Designing a minibinder for a LysR substrate-binding domain

The target is a LysR substrate-binding domain-containing protein from Citrobacter sp., and the sequence used may be a single domain of it.

Target sequence: MLISYSPLHNQNLTVRKVKRVWMDVFATPEFSKRHPFTTPEELALYPFILLSSMTDYSYNNVLGFIHVEAAEIEIVTVSGELSFDNIYTAINCCRNGMGYLLTSQLLLKNTMGIISTLPSEWEGFIDCYIIYRNRKNLPLCVQRLLDYIIELMTEGWRPNK

The binder starts as a helical protein of 74 residues: SLSEFMRILRRYIDFVKENPDPYYQTVLLYFANALEAYALGDYDEARDYLNDGRNYFPDPYVDAFAGEMLDVVN

The predicted pose of the binder on its target:
């Protein structure tokens, strides 16, 4: 599993949240005018461009939003008829006015025709999880490298306190 | 070999430190899961993680690193 909003229910796996990736909601201005929203919950009413994965762990249609002032989390299950297996195809679909897209602001910084639509009171996010399999028989050097990667992911993206 | 896989992954980590895009960072989790699977002898699962990573974010650098690790698994 790489990206999931919620932990998996597999009995043989231990799940650890390692990273929160901050996201924004994008659309064309025209699509946004026809599908107005002021709260994340309203996004459930509108077409979303979905990303899929070959594993059971991808983020797909369960999105997280946090209210900046209140620190309250809204969980929104979105839907859409368009699902893609890579982000660049999804971005192109969004540029064609086909729906809302949750993605990184950095990826879309210089993309024409797409605007950020999320009200400033809210921040979108996706939580990333590492699923621990049976670590018995993992060489110590592998365990150390995996632990280093986890530390990098938890330290590098948000300041402590 | 495991040491070869780990060497490629360490090079990718260095690349991400120089290029801290959230998508490069997310792909690192795919590659970490692939290393764990490879180390446990789950070679089909390791290939699945590598392919999911490069399909998720088909950046030329991601594709090159995933290709190098796939060559090790194969």
């Amino acid at each position: 599993m790489l990206i999931s909003y919620s932990p998996l229910h597999n009995q043989n796996l231990t799940v650890r949240k390692v990273k929160r990736v901050w996201m924004d909601v994008f659309a064309t201005p025209e699509f946004s005018k026809r599908h107005p929203f002021t709260t994340p919950e309203e996004l459930a009413l509108y077409p979303f461009i979905l990303l899929s994965s070959m594993t059971d762990y991808s983020y797909n249609n369960v999105l997280g939003f946090i209210h900046v002032e209140a620190a309250e989390i809204e969980i929104v299950t979105v839907s859409g008829e368009l699902s893609f297996d890579n982000i660049y195809t999804a971005i192109n679909c969004c540029r064609n006015g086909m729906g809302y897209l949750l993605t990184s602001q950095l990826l879309l910084k210089n993309t024409m025709g797409i605007i950020s639509t999320l009200p400033s009171e809210w921040e979108g996010f996706i939580d990333c999880y590492i699923i621990y399999r049976n670590r018995k028989n993992l060489p110590l050097c592998v365990q150390r490298l995996l632990d280093y990667i986890i530390e990098l992911m938890t330290e590098g993206w948000r300041p402590n306190k | 070999s495991l040491s070869e896989f780990m060497r490629i992954l360490r090079r990718y980590i260095d690349f991400v430190k120089e290029n801290p895009d959230p998508y490069y960072q997310t792909v690192l989790l795919y590659f970490a899961n692939a290393l764990e699977a490879y180390a446990l002898g789950d070679y089909d699962e390791a290939r699945d993680y590598l392919n999911d990573g490069r399909n998720y974010f088909p950046d030329p650098y991601v594709d090159a690193f995933a290709g190098e690790m796939l060559d090790v698994v194969n």

The site includes a largely hydrophobic target helix, running through V142, L145, I149 and M153, and a second patch around I87 and Y88, with strands and loops alongside. All structures and outcomes here are computed, so even a convincing effect on binding remains unmeasured. Substitutions always belong to the binder, and each design is built on and compared with the reference, the best design so far.

What happens with P22A and L29M, both in the binder's second helix? There is no predicted change, and neither is kept. A22 gives up the proline's contact with target L106, while M29 holds on to target M153 and trades I130 for V18 and C128. One hydrophobic arrangement seems to serve as well as the other.

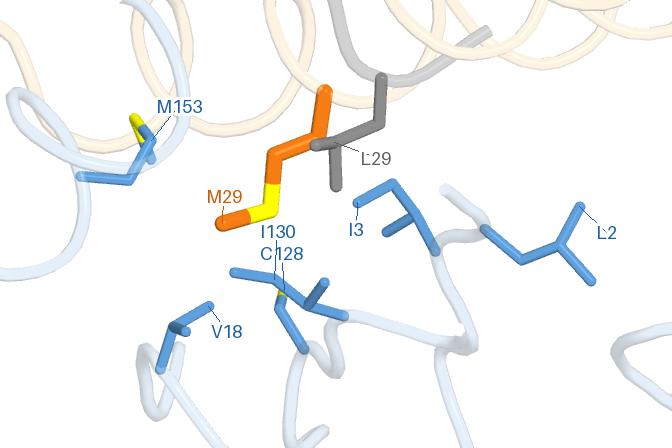
L29M among target V18, C128, I130 and M153, with the old side chain gray, the new one orange and target residues blue. In every panel, a dashed line is a polar contact in that particular model; a bond that most other predictions lack is treated as absent in the text.

How does I13V in the first helix fare together with L40F in the second? The design ties in silico and is set aside. The smaller V13 retains target I149 but loses Y148. The larger F40 adds target R133 and N134 to L138, so gains and losses may cancel.

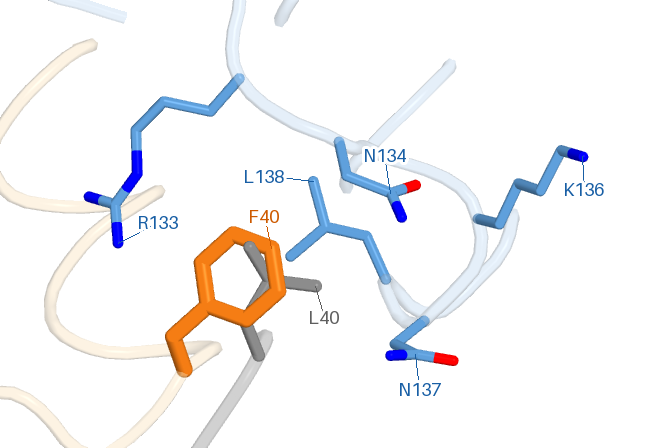
L40F beside target R133, N134 and L138.

What does a negative charge in the second helix do, through Q25E? Predicted binding is about the same, and the starting design remains the reference. A hydrogen bond to target K19 becomes a salt bridge, and packing against M153 and W157 persists. The charge pair may only repay the cost of shedding water.

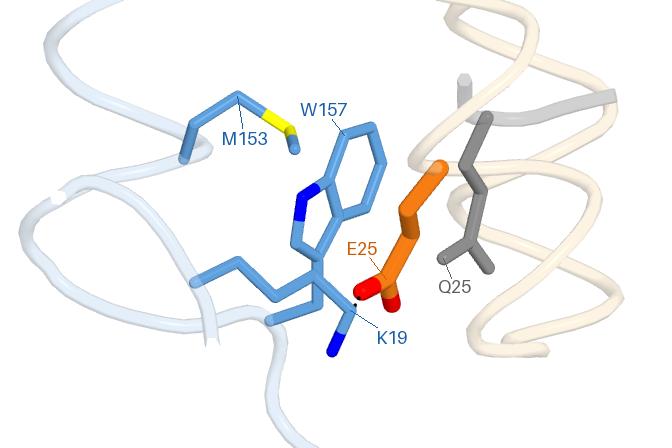
Q25E with target K19, M153 and W157.

What about D21E in a loop and N55H in the third helix? They bring neither a predicted gain nor a loss, and are dropped. Position 21 has no stable contact either way. N55 only grazes target D85 and N86, whereas H55 lies against both and hydrogen-bonds to D85, to no evident benefit.

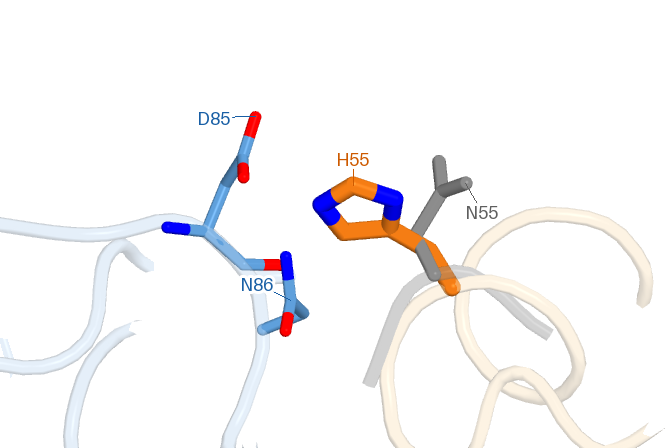
N55H next to target D85 and N86.

And if Q25E is joined by D21N and by R10L in the first helix? The computed result is level, so the reference stands. L10 rests on target L145 as the arginine does, and N21 makes no lasting contact. E25 pairs with both target K19 and R158, so even this added charge pairing yields no net advantage.

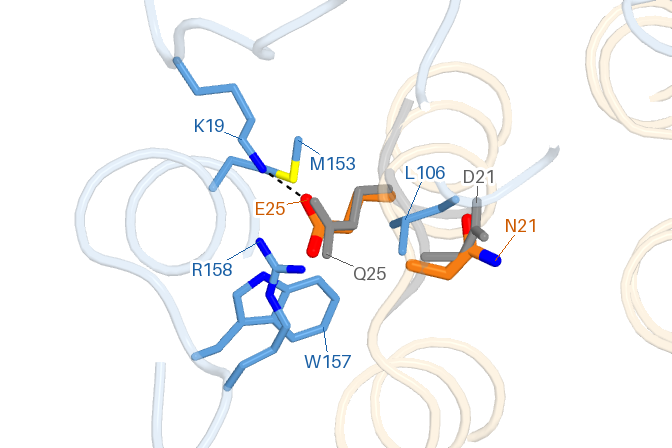
Q25E and D21N, with target K19, M153, W157 and R158.

How does A39N in the second helix do with Y49A and N55Y in the third? This design underperforms in silico and is discarded. N39 leaves target V142 for P139, A49 loses the tyrosine's contact with target T55, and Y55 hydrogen-bonds to target D85. Lost nonpolar packing is a plausible cause, though no single substitution can be blamed.

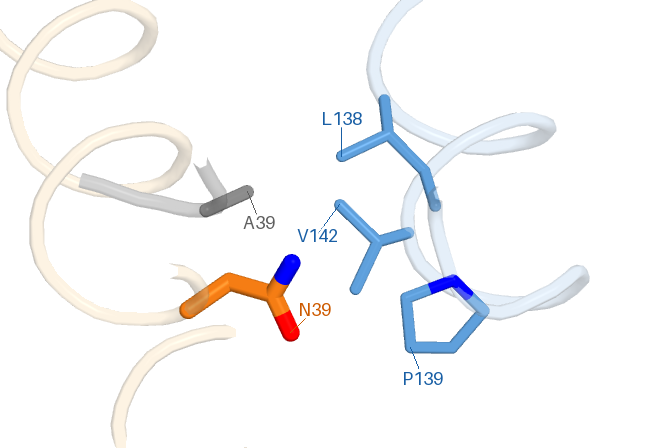
A39N near target L138, P139 and V142.

What follows when D21N and Q25E are combined with D52R in the third helix? The predicted gain is large, and this design becomes the reference. N21 still has no stable partner, and E25 now packs against and hydrogen-bonds to target W157. D52 touches target M54 and bonds to the backbone of T55; R52 bonds to the backbone of M54 instead. Binder L29 also gains target Y5 and M54. Since the other two substitutions make no difference alongside R10L, D52R is the likeliest contributor, but it is never tested alone.

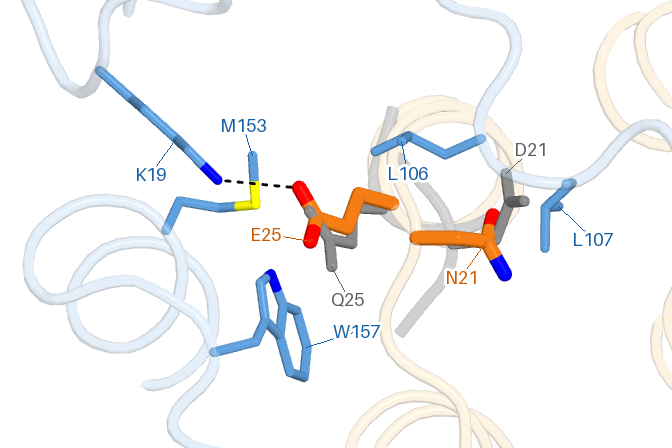
Q25E and D21N, with target K19, L106, L107 and W157.

What does L35M do in the second helix? It gives a predicted loss and is not kept. Both side chains touch target V142, L145 and L146, but elsewhere binder N33 loses a hydrogen bond to the backbone of target I3. Branched leucine may seat the helix better than flexible methionine.

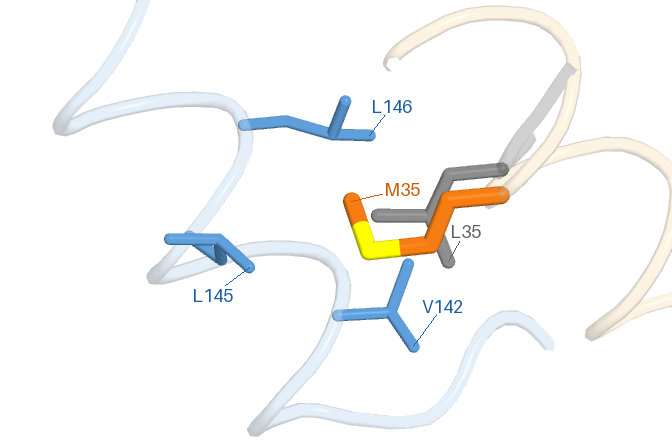
L35M against target V142, L145 and L146.

How does R10L fare by itself? It matches the reference in silico, without replacing it. Leucine keeps target L145 and adds Y148, while binder K17 loses target L152. The aliphatic stem of arginine apparently does the job already.

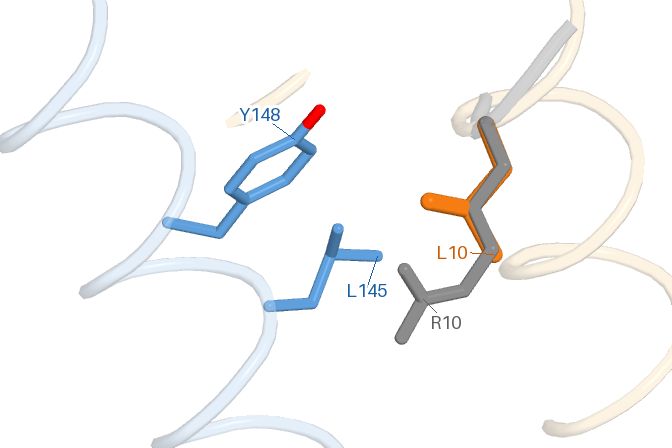
R10L with target L145 and Y148.

What about two phenylalanines, L9F in the first helix and Y30F in the second? Predicted binding holds steady, and the reference stays. F9 adds target I149 to L145, although binder L35 loses target L145 and L146. F30 lies on target M54 just as the tyrosine does, suggesting that the hydroxyl is dispensable.

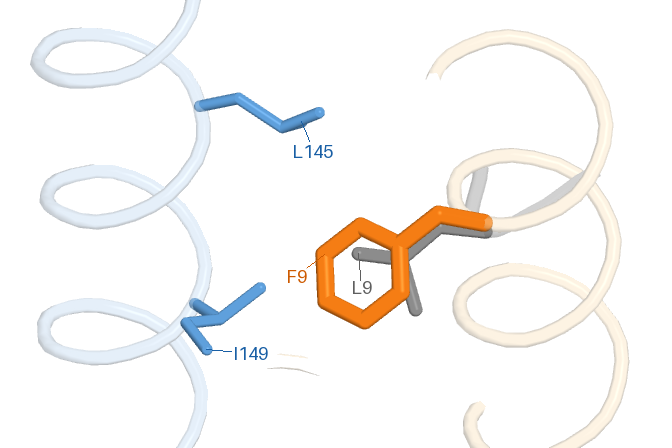
L9F with target L145 and I149.

Does Y24R, in the second helix, make a difference? There is essentially none in silico, and it is left behind. Neither side chain makes a sustained contact with the target, which probably explains the tolerance.

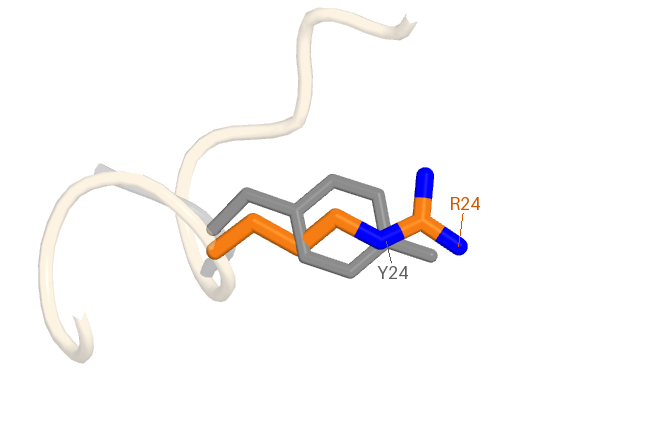
Y24R, with no target residue near enough to draw.

What happens at position 30 with Y30V? The result is a predicted loss, so tyrosine stays. Valine still touches target M54, but binder L29 loses both Y5 and M54 of the target. Since phenylalanine is tolerated, an aromatic ring may support the neighboring packing; valine's weaker preference for helices could also matter.

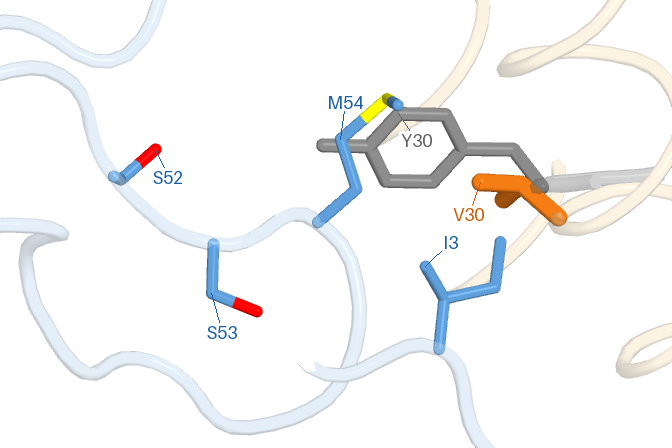
Y30V near target I3, S52, S53 and M54.

And I13V, now on its own? It outperforms the reference in silico and takes its place. Valine again keeps target I149 and loses Y148, while binder L9 gains target I149 and binder P20 reaches target W157. A smaller side chain may let its neighbors settle. The earlier tie involves L40F and a different reference, so the benefit may depend on context.

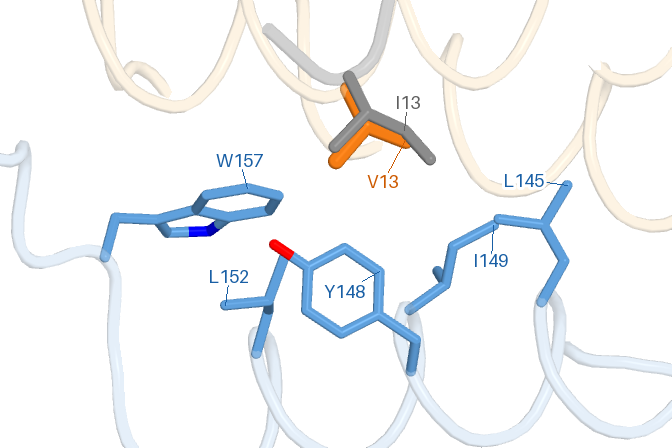
I13V among target L145, Y148, I149 and W157.

How does N33Y fare in the second helix? It underperforms by a wide margin in silico and is rejected. Asparagine touches target L2 and hydrogen-bonds to the backbone of I3, in a strand. Tyrosine gives up both, reaching target M54 and the backbone of I131 instead. The short amide seems suited to the strand in a way the bulky ring is not.

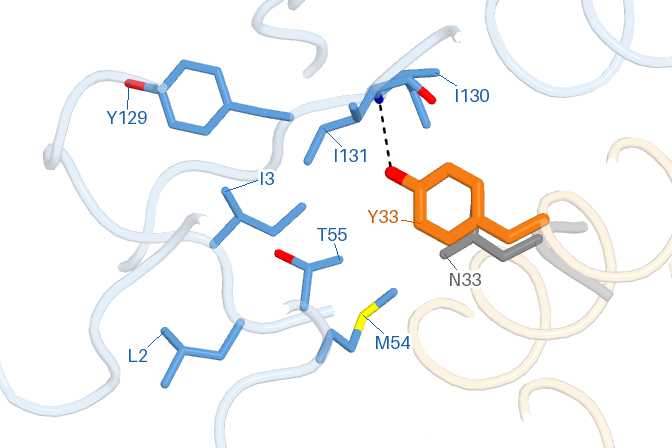
N33Y with target L2, I3, M54 and I131.

What does R10L do on this reference? The prediction hardly moves, and arginine is retained. L10 again touches target L145 and Y148, while binder K17 loses its hydrogen bond to Y148, possibly offsetting the added packing.

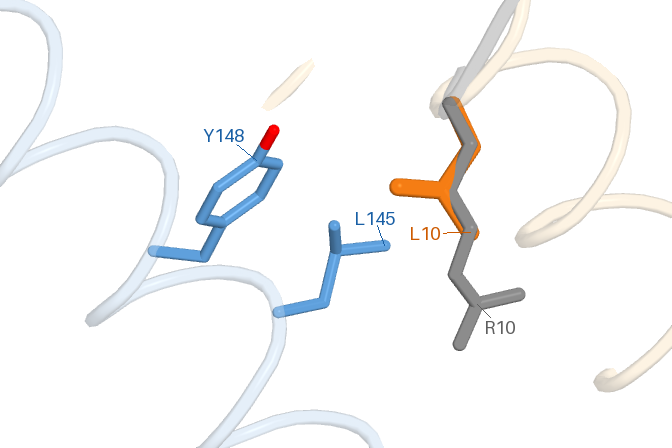
R10L beside target L145 and Y148.

What comes of L28F and E36Q in the second helix, with E45I in the third? A large predicted loss rules the design out. F28 trades target I149 for L152 and M153, and Q36 keeps the hydrogen bond to the backbone of target M1. I45 forfeits the glutamate's salt bridges to target R133 and R135, and binder L2 and M6 come away from target V142. Removing two acids near those arginines and enlarging a packing residue could each contribute.

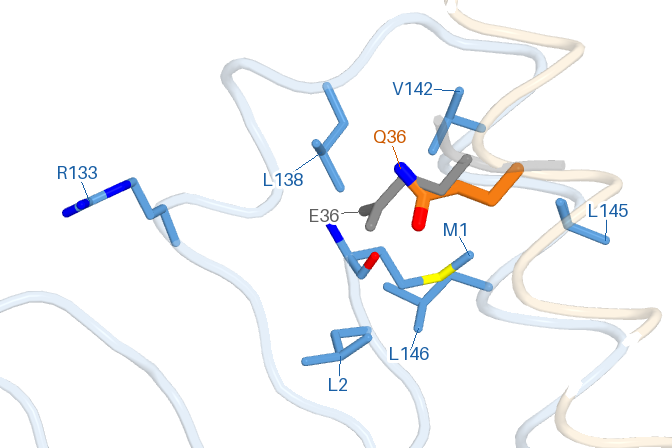
E36Q with target M1, R133, L138 and L145.

How do two leucines fare, N33L and, in the third helix, Y56L? They underperform in silico, leaving the reference in place. L33 touches target L2 but cannot make the side-chain hydrogen bond to I3. L56 keeps a backbone bond to target I87, but loses the one to D85 and the ring's packing against L51 and I87. Either substitution could be responsible, though both replacements of N33 lose the same bond.

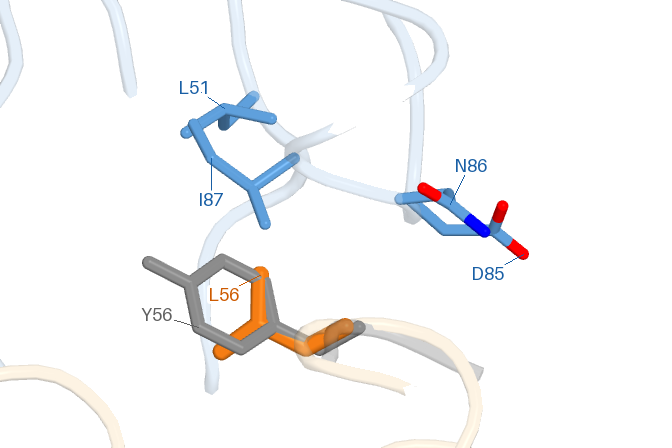
Y56L with target L51, D85, N86 and I87.

What happens with E25I in the second helix and D59E in the loop after the third? The pair delivers a predicted gain and becomes the reference. I25 surrenders the salt bridge to target K19 and the hydrogen bond to W157, packing against M153 and W157 instead. D59 has no stable contact, whereas the longer E59 lies against target Y88 and hydrogen-bonds to it. Both changes make chemical sense, and their shares cannot be separated.

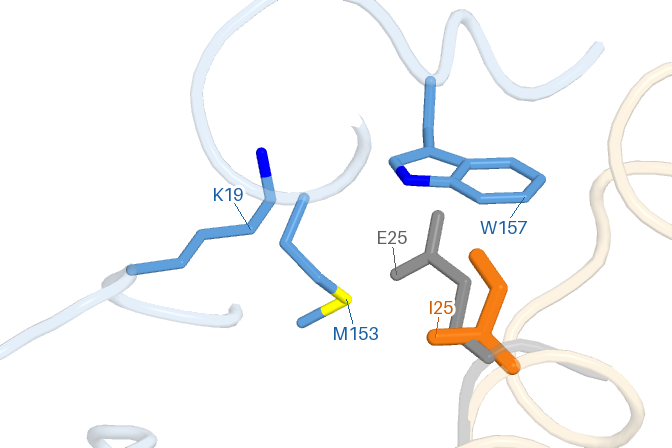
E25I with target K19, M153 and W157.

This last design is the best overall, with a confidently predicted interface and a large predicted gain over the start. It carries I13V, D21N, Q25I, D52R and D59E.

Final sequence: SLSEFMRILRRYVDFVKENPNPYYITVLLYFANALEAYALGDYDEARDYLNRGRNYFPEPYVDAFAGEMLDVVN

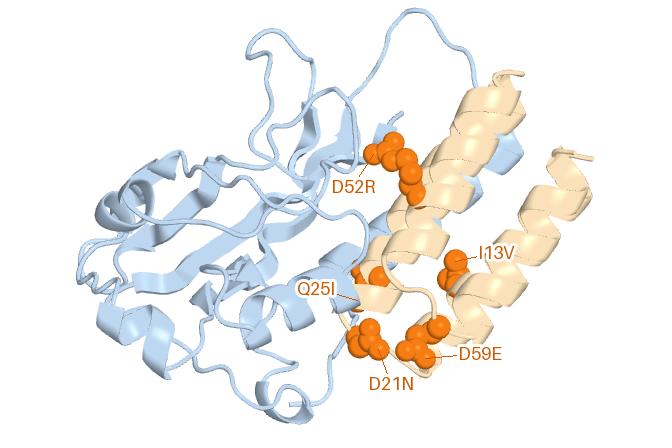
The final complex, with the target pale blue, the binder pale orange and side chains that differ from the start as orange spheres.

What, then, does this target want? The predictions favor well-fitted hydrophobic side chains along its helix from C141 to M153 and on to W157, supplied by binder M6, L9, V13, I25, L28, L35 and A39. At the target's N-terminal strand and around M54, they favor the backbone-bonding amide of N33, with L29 and an aromatic residue at 30 nearby. Around target I87 and Y88, the favored design places the rings of Y23, Y56 and F57. It also carries R52 bonding to the backbone of target S53 and M54, E59 reaching target Y88, and acids at 36 and 45, though none of these is tested alone.

Binder positions 10, 21 and 24 tolerate the changes tried, and added contacts alone do not ensure a predicted gain. The predictions argue against replacing N33 with a bulky or nonpolar residue, shrinking Y30 to valine or exchanging L35 for methionine. Less certainly, they also discourage making A39 polar, trimming Y49 or Y56, enlarging L28, and removing the acids near target R133 and R135.